Researcher: The target is a bacterial DNA alkylation repair enzyme, with this sequence: MNFAKIQDMKKALPIIDEWLENDNPNTRRAVTEGLRIWTSRPYFKDNPNEAIRRIVALKEDPSEYVRKSVGNALRDISKKFPELIKDELNNWKLESKEINQVYKLASKLIN

The starting binder is this nanobody, numbered sequentially along its chain: EVQLVESGGGVVQPGGSLRLSCAASGFTIGPRTMYWYRQAAGIERELIASIILDVIIDYVDSVKGRFTISRDNSENTMYLQMNSLRAEDTGLYYCAKLGETDFSALYKPVEDLMVWGQGTLVTVSS

This is the structural model for those sequences.
């Protein structure tokens, strides 16, 4: 998917959300990677929680590749928005191996 | 064939309550992103509530605190509980789901990509 051509990210949110729930984990991973980069783009720069909460929705994805992308995306976002990611991570219940994997990646630069 | 059928509309006094239902067929509603829209006479459809990725619930400001979206996966049905109804809530209420998309979806109006029900009429009158 090439998100660089989306001119109005707010109008694209329903399409992004459909791709985040796609049966193909490669599609879900690609959209998560797009959201990670786009926190510097106009809509997500002004609304970083819109990217964060969508990425976070996949924190327990059945695909290890999607979970790794979630963790890496949250880690990279924490460079610009450390308090937003810290607050989000403080709400997590670390009850599975899968969510602990994501937490470890996401918190690498905070702790 | 994905189909959505709304029900539960009617005539109600200001301050009253209604519960709308959206019965889905042709897909499992559970993890899917679903929407409620409304349309007043002479105006385009307005998005009013969303349940996104099974975990994110958004409302337009004019209905926050009054409307609640929910679903029952065993009945394959989404609901909109509407409390403290006002005259400006009058309109035709639709549930919607995005249909299958491809690369061309980014160049189309989102409303053209939706699977819509036929709507259920809500009239709030004094």
């Amino acid at each position: 998917m090439n998100f660089a051509k989306i001119q109005d990210m707010k109008k694209a949110l329903p399409i992004i959300d459909e791709w985040l729930e796609n049966d193909n984990p490669n599609t879900r991973r690609a959209v998560t990677e797009g959201l990670r980069i786009w926190t510097s783009r106009p809509y997500f720069k002004d609304n970083p929680n819109e990217a964060i909460r969508r990425i976070v929705a996949l924190k327990e994805d059945p695909s290890e590749y999607v979970r790794k992308s979630v963790g890496n995306a949250l880690r990279d976002i924490s460079k610009k928005f450390p308090e937003l990611i810290k607050d989000e991570l403080n709400n997590w219940k670390l009850e599975s191996k899968e969510i602990n994997q994501v937490y470890k990646l996401a918190s690498k630069l905070i702790n | 064939e994905v189909q959505l059928v709304e029900s539960g509309g009617g005539v109600v006094q200001p301050g009253g309550s209604l519960r709308l239902s959206c019965a889905a067929s042709g897909f499992t509603i559970g993890p899917r992103t679903m929407y409620w829209y409304r349309q007043a006479a002479g105006i385009e459809r307005e998005l009013i509530a969303s349940i996104i990725l099974d975990v994110i619930i958004d409302y337009v400001d004019s209905v926050k605190g009054r409307f609640t979206i929910s679903r029952d996966n065993s009945e394959n049905t989404m609901y909109l509980q509407m409390n403290s109804l006002r005259a400006e809530d009058t309109g035709l209420y639709y549930c919607a789901k995005l249909g299958e998309t491809d690369f061309s979806a980014l160049y189309k109006p989102v409303e053209d990509l939706m699977v819509w029900g036929q709507g259920t009429l809500v009239t709030v009158s004094s």

Modeller: The structures and binding effects that follow may be plausible, but all are computed rather than measured.

Researcher: The binder's Leu53, in CDR2, rests against the target's Leu20, Glu21, Arg54 and Ala57. How would you describe the impact of Leu53→Phe on binding?

Modeller: Strongly negative, according to the prediction. The mutant has no reliable placement on the target. A rigid aromatic ring is probably too bulky for the space that leucine fills.

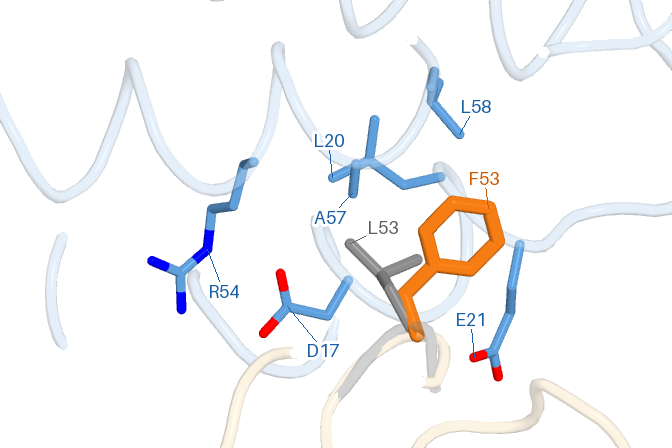
Leu53→Phe near target Leu20, Glu21, Arg54 and Ala57, with the old side chain gray, the new one orange and target residues blue. Each close-up shows one of several predicted models, with close polar atoms joined by dashes; the text counts only contacts that most of the models share.

Researcher: In the binder, Pro31 of CDR1 grazes target Glu21, and Thr101 of CDR3 hydrogen-bonds to target Glu18 and Trp19. After Pro31→Val/Thr101→Val, does binding go down?

Modeller: Yes, predicted binding goes down, and the binder's position becomes uncertain. Valine has threonine's shape without its hydroxyl, so lost hydrogen bonding may contribute, but the two mutations cannot be separated here.

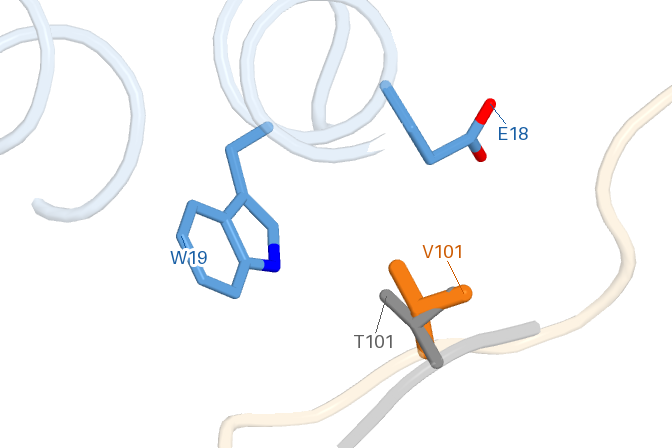
Thr101→Val beside target Glu18 and Trp19.

Researcher: Binder Ile52, in CDR2, lies against target Asp17. Is Ile52→Pro likely to hurt the interaction?

Modeller: Yes, it is expected to hurt badly, and no convincing complex emerges. Proline restricts the backbone and lacks an amide hydrogen, so it may distort the stretch that positions the binder's Leu53.

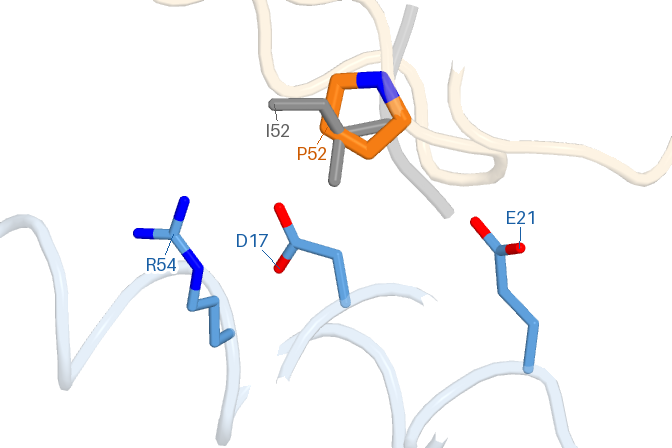
Ile52→Pro with target Asp17, Glu21 and Arg54.

Researcher: In CDR1, Arg32 forms a salt bridge with target Asp23, and Thr33 hydrogen-bonds to target Glu21 through both backbone and side chain. What is the impact of Arg32→Tyr/Thr33→Tyr?

Modeller: Very negative, as modelled, with no dependable bound arrangement. The pair replaces a positive charge and a small hydrogen-bond donor with large rings, which probably suits this acidic patch poorly.

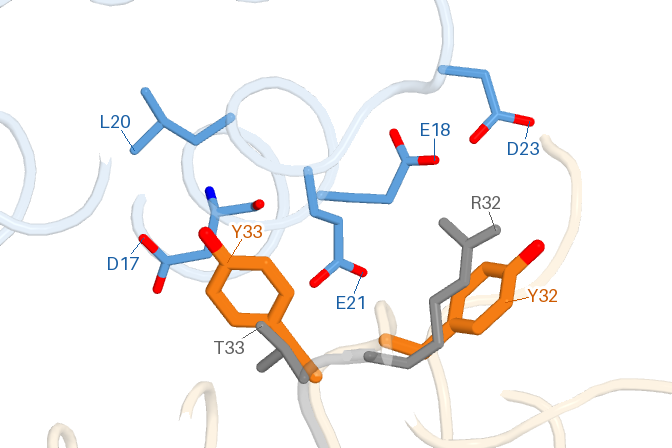
Arg32→Tyr/Thr33→Tyr laid onto the earlier design's pose, near target Asp17, Glu21 and Asp23.

Researcher: Take binder Thr33 alone, with its hydrogen bonds to target Glu21. Does binding drop after Thr33→Lys?

Modeller: Yes, it is predicted to drop, and the mutant cannot be placed with confidence. A complementary charge is apparently not enough. Lysine may be too long to reproduce threonine's close hydrogen bonding.

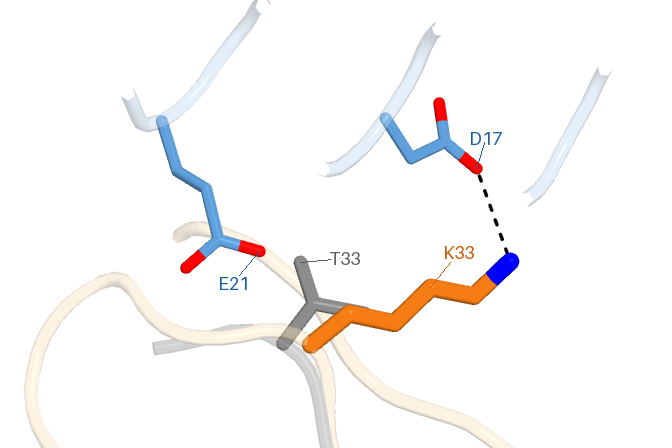
Thr33→Lys beside target Asp17 and Glu21.

Researcher: In CDR3, Gly99 only brushes target Glu18, and Glu100 has no lasting contact with the target. Is Gly99→Leu/Glu100→Pro likely to hurt?

Modeller: No, it is actually predicted to help, and this mutant becomes the best design so far. Both new residues merely skim target Glu18, but contacts shift elsewhere. Binder Lys97 gains a salt bridge to target Glu21, binder Thr101 a backbone hydrogen bond to target Glu18, and binder Phe103 a contact with target Asn2, while binder Leu113 leaves target Ile15. Replacing glycine and adding proline may stiffen the loop in a useful shape, and removing a negative charge near an acidic surface could also help. Neither mutation can be credited alone.

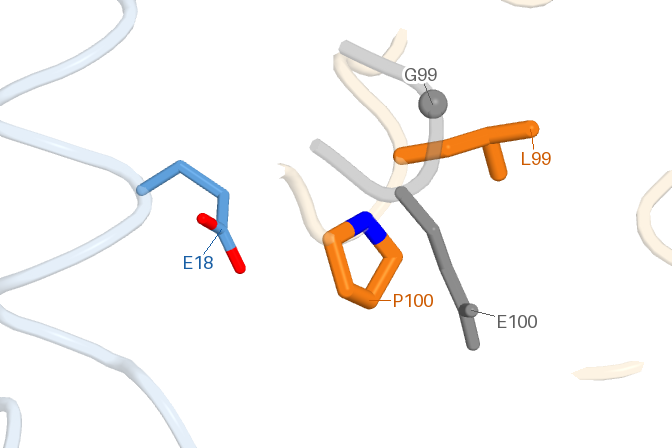
Gly99→Leu/Glu100→Pro beside target Glu18.

Researcher: With that pair carried forward, binder Leu53 touches target Leu20, Glu21 and Ala57, and Ala105 of CDR3 sits against target Ile15. How would you describe the effect of Leu53→Arg/Ala105→Met?

Modeller: Strongly negative, by prediction. The arginine hydrogen-bonds to the backbone of target Leu20 and lies against target Leu20, Glu21 and Leu58. The methionine finds no stable partner, and binder Leu106 loses target Ile6. Either longer side chain may fit poorly enough to outweigh the new hydrogen bond.

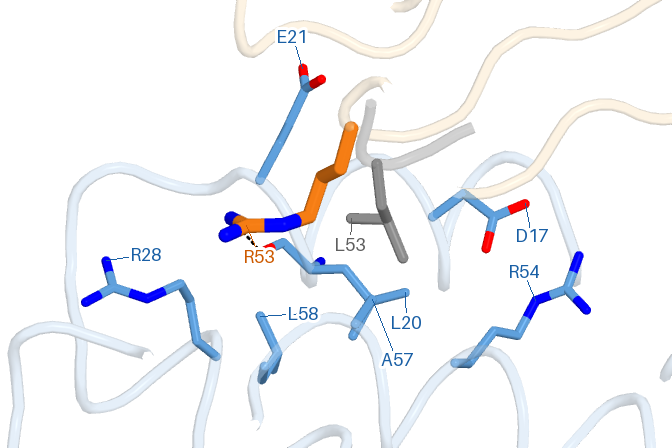
Leu53→Arg among target Leu20, Glu21, Ala57 and Leu58.

Researcher: Binder Pro31 still makes only glancing contact with target Glu21. After Pro31→Arg, does binding go down?

Modeller: No, computed binding stays about level. Arginine also just grazes target Glu21, so its charge seems to find little use. The best design so far keeps proline.

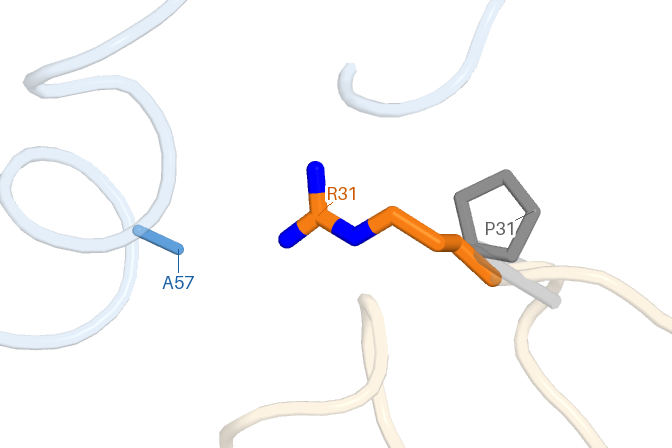
Pro31→Arg with target Ala57.

Researcher: Asp54, in the binder's CDR2, has no steady partner on the target. Would Asp54→Gly harm the interaction?

Modeller: No, it is expected to improve it, and Gly54 joins the best design so far. Glycine has no steady partner either, so direct contacts do not explain the gain. It might ease the turn beside binder Leu53, or relieve repulsion from the target's acidic residues.

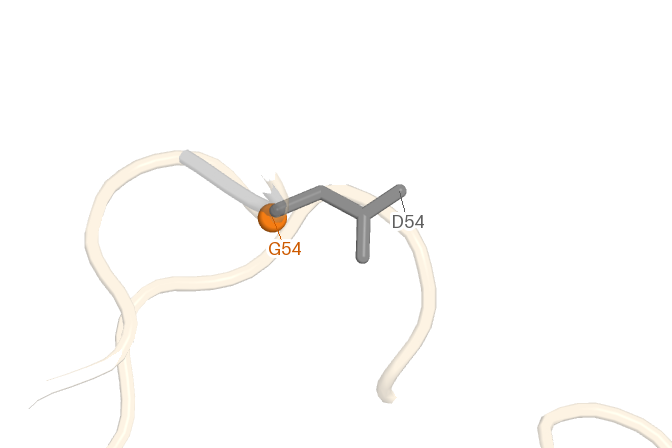
Asp54→Gly, with no target residue close enough to be drawn.

Researcher: In that design, Leu98 of CDR3 nestles against target Pro14, Ile15 and Glu18. What impact does Leu98→Met have?

Modeller: A negative one, in the prediction. Methionine touches the same residues, and binder Tyr35 and Leu113 pick up target Pro14 and Ile15, respectively. However, binder Leu53 loses target Arg54, and binder Thr101 loses its backbone hydrogen bond to target Trp19. Leucine's shape may seat the whole interface better.

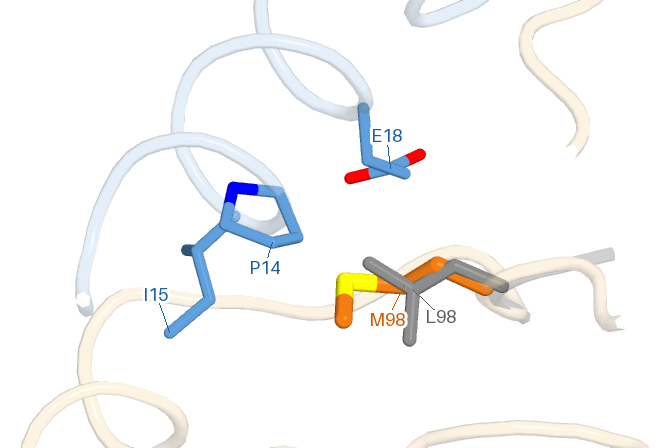
Leu98→Met against target Pro14, Ile15 and Glu18.

Researcher: Binder Arg32 now leans on target Glu21, hydrogen-bonds to its backbone and forms a salt bridge with target Asp23. Does binding fall with Arg32→Lys?

Modeller: No, it is modelled as roughly unchanged. Lysine makes the same interactions, suggesting that either long, positive side chain can serve. Arginine stays.

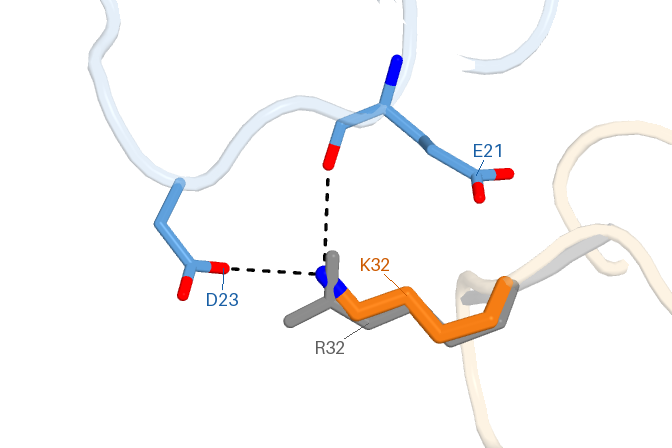
Arg32→Lys beside target Glu21 and Asp23.

Researcher: Ile56 of CDR2 lies along target Arg53 and Arg54, while Asp102 of CDR3 scarcely reaches target Trp19. Is Ile56→Asp/Asp102→Ser likely to hurt?

Modeller: Yes, severely, according to the prediction. The new aspartate touches only target Arg53, without a salt bridge, and the serine remains at the edge of target Trp19. Target Asp17 now meets binder Thr33 instead of Ile52. Isoleucine may suit the arginines by covering their hydrocarbon stems, though the mutation at binder position 102 could share the blame.

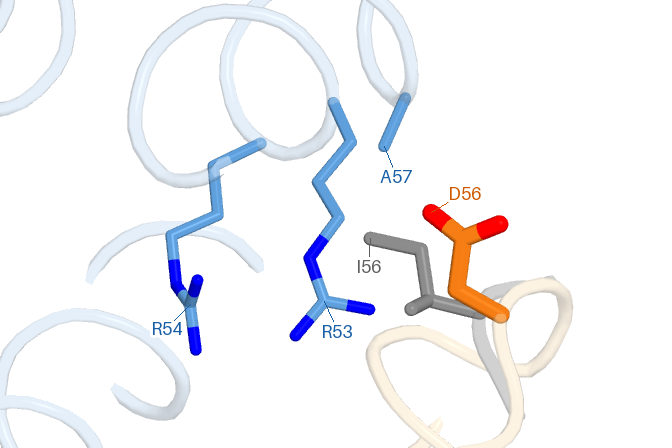
Ile56→Asp near target Arg53, Arg54 and Ala57.

Researcher: Binder Ile52 contacts target Asp17, and binder Leu98 covers target Pro14, Ile15 and Glu18. How would you describe the impact of Ile52→Val/Leu98→Ile?

Modeller: Negative, as computed. Valine keeps the contact with target Asp17, but the new isoleucine misses target Ile15, which binder Leu113 now touches. Branching closer to the backbone may spoil the fit at position 98, although the smaller valine may also cost something.

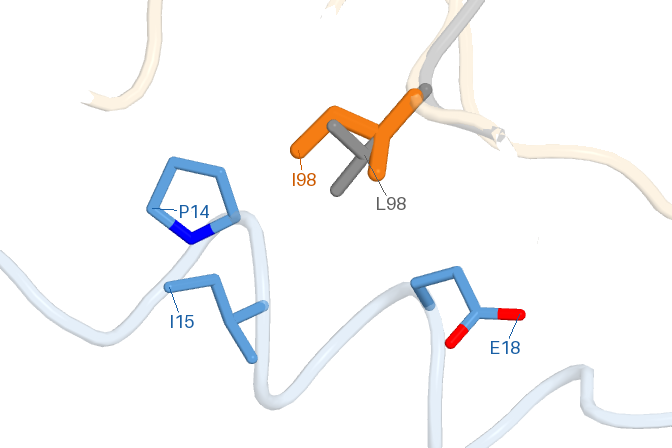
Leu98→Ile with target Pro14, Ile15 and Glu18.

Researcher: Phe103, in CDR3, rests on target Met1, Asn2 and Trp19. After Phe103→Tyr, does binding go down?

Modeller: No, predicted binding holds about level. Tyrosine retains only target Trp19, which suggests that the contacts with the target's N-terminus add little. Phenylalanine is kept.

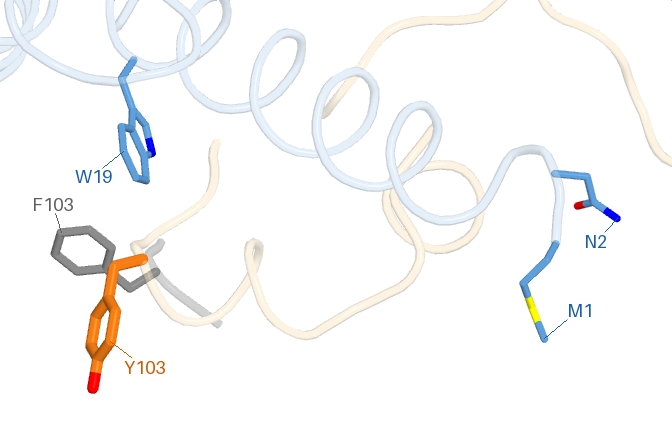
Phe103→Tyr near target Met1, Asn2 and Trp19.

Researcher: Binder Pro31 skims target Glu21, and binder Ala105 sits against target Ile15. Would Pro31→Leu/Ala105→Val hurt the interaction?

Modeller: Yes, it is expected to. Leucine still only skims target Glu21, and valine, despite being larger than alanine, hardly meets target Ile15. A small residue at 105 may let the loop lie closer. That would fit the earlier methionine mutant too, but neither mutant isolates this position.

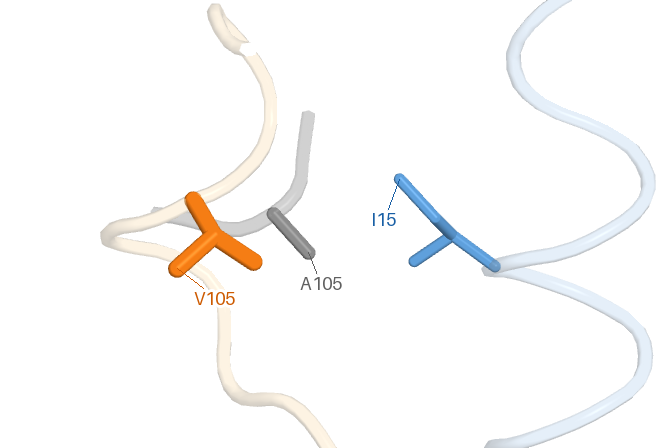
Ala105→Val beside target Ile15.

Researcher: Tyr107, in CDR3, makes no persistent contact with the target. What is the effect of Tyr107→Phe?

Modeller: Negligible, by prediction. Phenylalanine does not engage the target either, so the hydroxyl appears to matter little at the interface. Tyrosine remains.

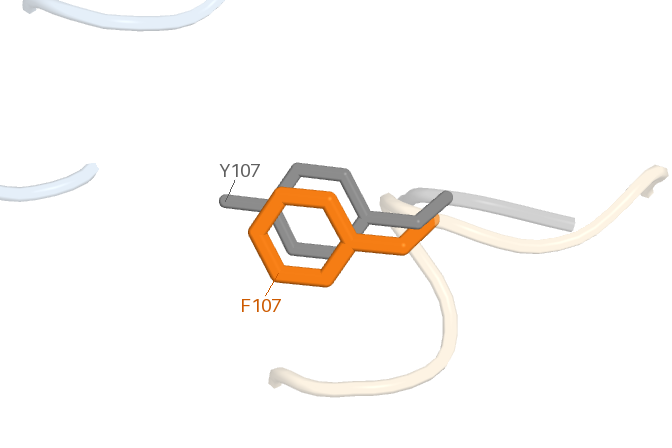
Tyr107→Phe, with no target residue near enough to be shown.

Researcher: Back to binder Phe103 and its contacts with target Met1, Asn2 and Trp19. Does binding weaken after Phe103→Arg?

Modeller: No, it is computed to stay much the same, although arginine only brushes those residues. Together with the tyrosine mutant, this suggests a tolerant position where the ring is dispensable. The mutation is not carried forward.

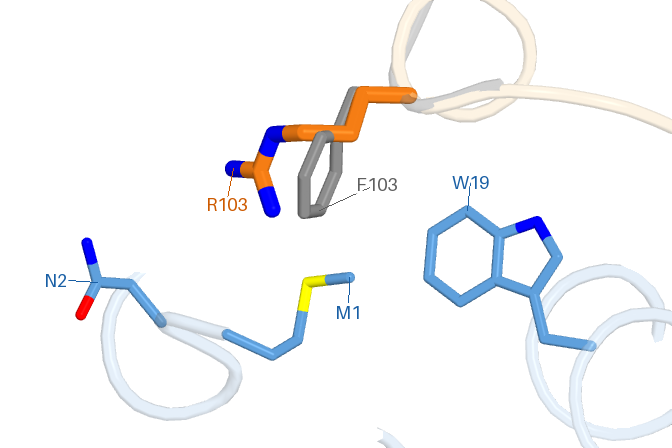
Phe103→Arg near target Met1, Asn2 and Trp19.

Researcher: Binder Leu98 remains against target Pro14, Ile15 and Glu18. Is Leu98→Arg likely to hurt?

Modeller: Yes, the prediction is that it hurts. Arginine keeps only target Pro14. Binder Lys97 loses its salt bridge to target Glu21, and binder Thr101 its backbone hydrogen bond to target Glu18. Binder Leu53, Phe103 and Leu106 gain contacts with target Asp17, Ile15 and Lys11, respectively, and binder Asp58 is no longer near the like charge of target Glu50, but this apparently does not compensate. As with methionine, a different shape here seems to unsettle the surrounding interactions.

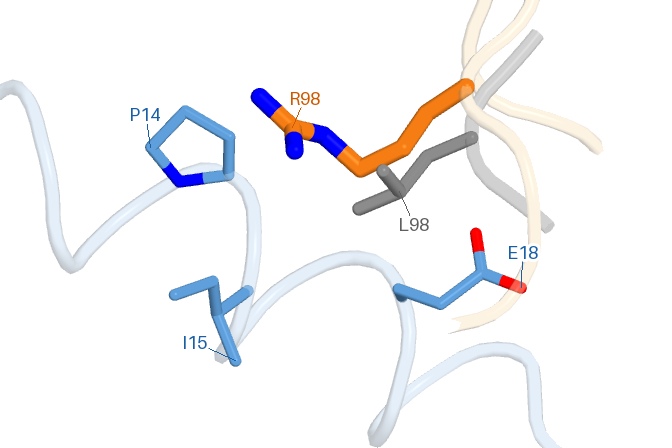
Leu98→Arg with target Pro14, Ile15 and Glu18.

Researcher: Lys97, in CDR3, forms that salt bridge with target Glu21. How would you describe the impact of Lys97→Tyr?

Modeller: Strongly negative, as modelled. Tyrosine makes no lasting contact with the target. Losing the charge pair is the likely cause, and the ring may also fit poorly at the base of the loop.

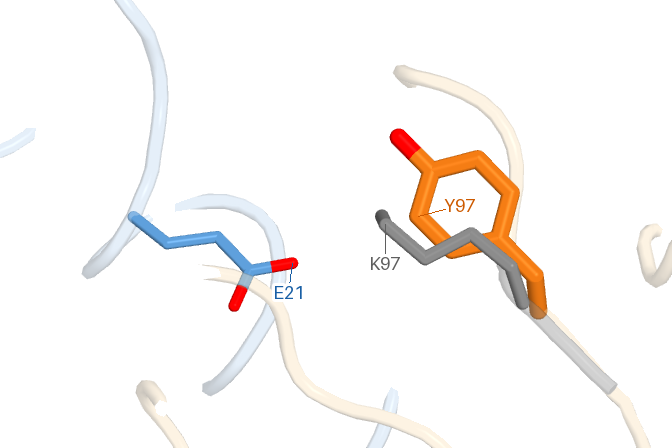
Lys97→Tyr beside target Glu21.

Researcher: Which design comes out best overall?

Modeller: The one carrying Asp54→Gly/Gly99→Leu/Glu100→Pro. It ranks far above the start in the predictions, with moderate confidence in its modelled interface. Its sequence is: EVQLVESGGGVVQPGGSLRLSCAASGFTIGPRTMYWYRQAAGIERELIASIILGVIIDYVDSVKGRFTISRDNSENTMYLQMNSLRAEDTGLYYCAKLLPTDFSALYKPVEDLMVWGQGTLVTVSS

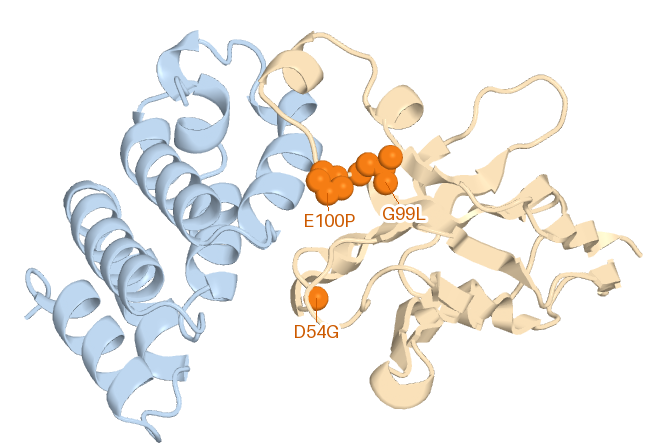
The whole final complex, with the target pale blue, the binder pale orange and the side chains that differ from the start as orange spheres.

Researcher: What does this target want from a binder?

Modeller: The predictions favor well-placed polar partners for the target's stretch from Glu18 to Asp23. On the binder, that means lysine at 97 and threonine at 33 for target Glu21, and arginine or lysine at 32 for target Asp23. Binder Thr101 adds backbone hydrogen bonds to target Glu18 and Trp19.

They also favor closely fitting aliphatic side chains: binder Leu98 on target Pro14, Ile15 and Glu18, binder Leu53 between target Leu20 and Ala57, and binder Ile52 on target Asp17. The binder's Ile56 and small Ala105 look worth keeping, though that evidence comes from paired mutations. Residues with little direct contact count too, with glycine preferred at binder position 54 and the leucine and proline pair at 99 and 100, perhaps for loop shape or reduced negative charge.

In the binder, the predictions argue against proline at 52, phenylalanine at 53, lysine at 33, tyrosine at 97 and replacing Leu98, even with a charge that looks complementary. Positions 103 and 107 appear to leave more freedom.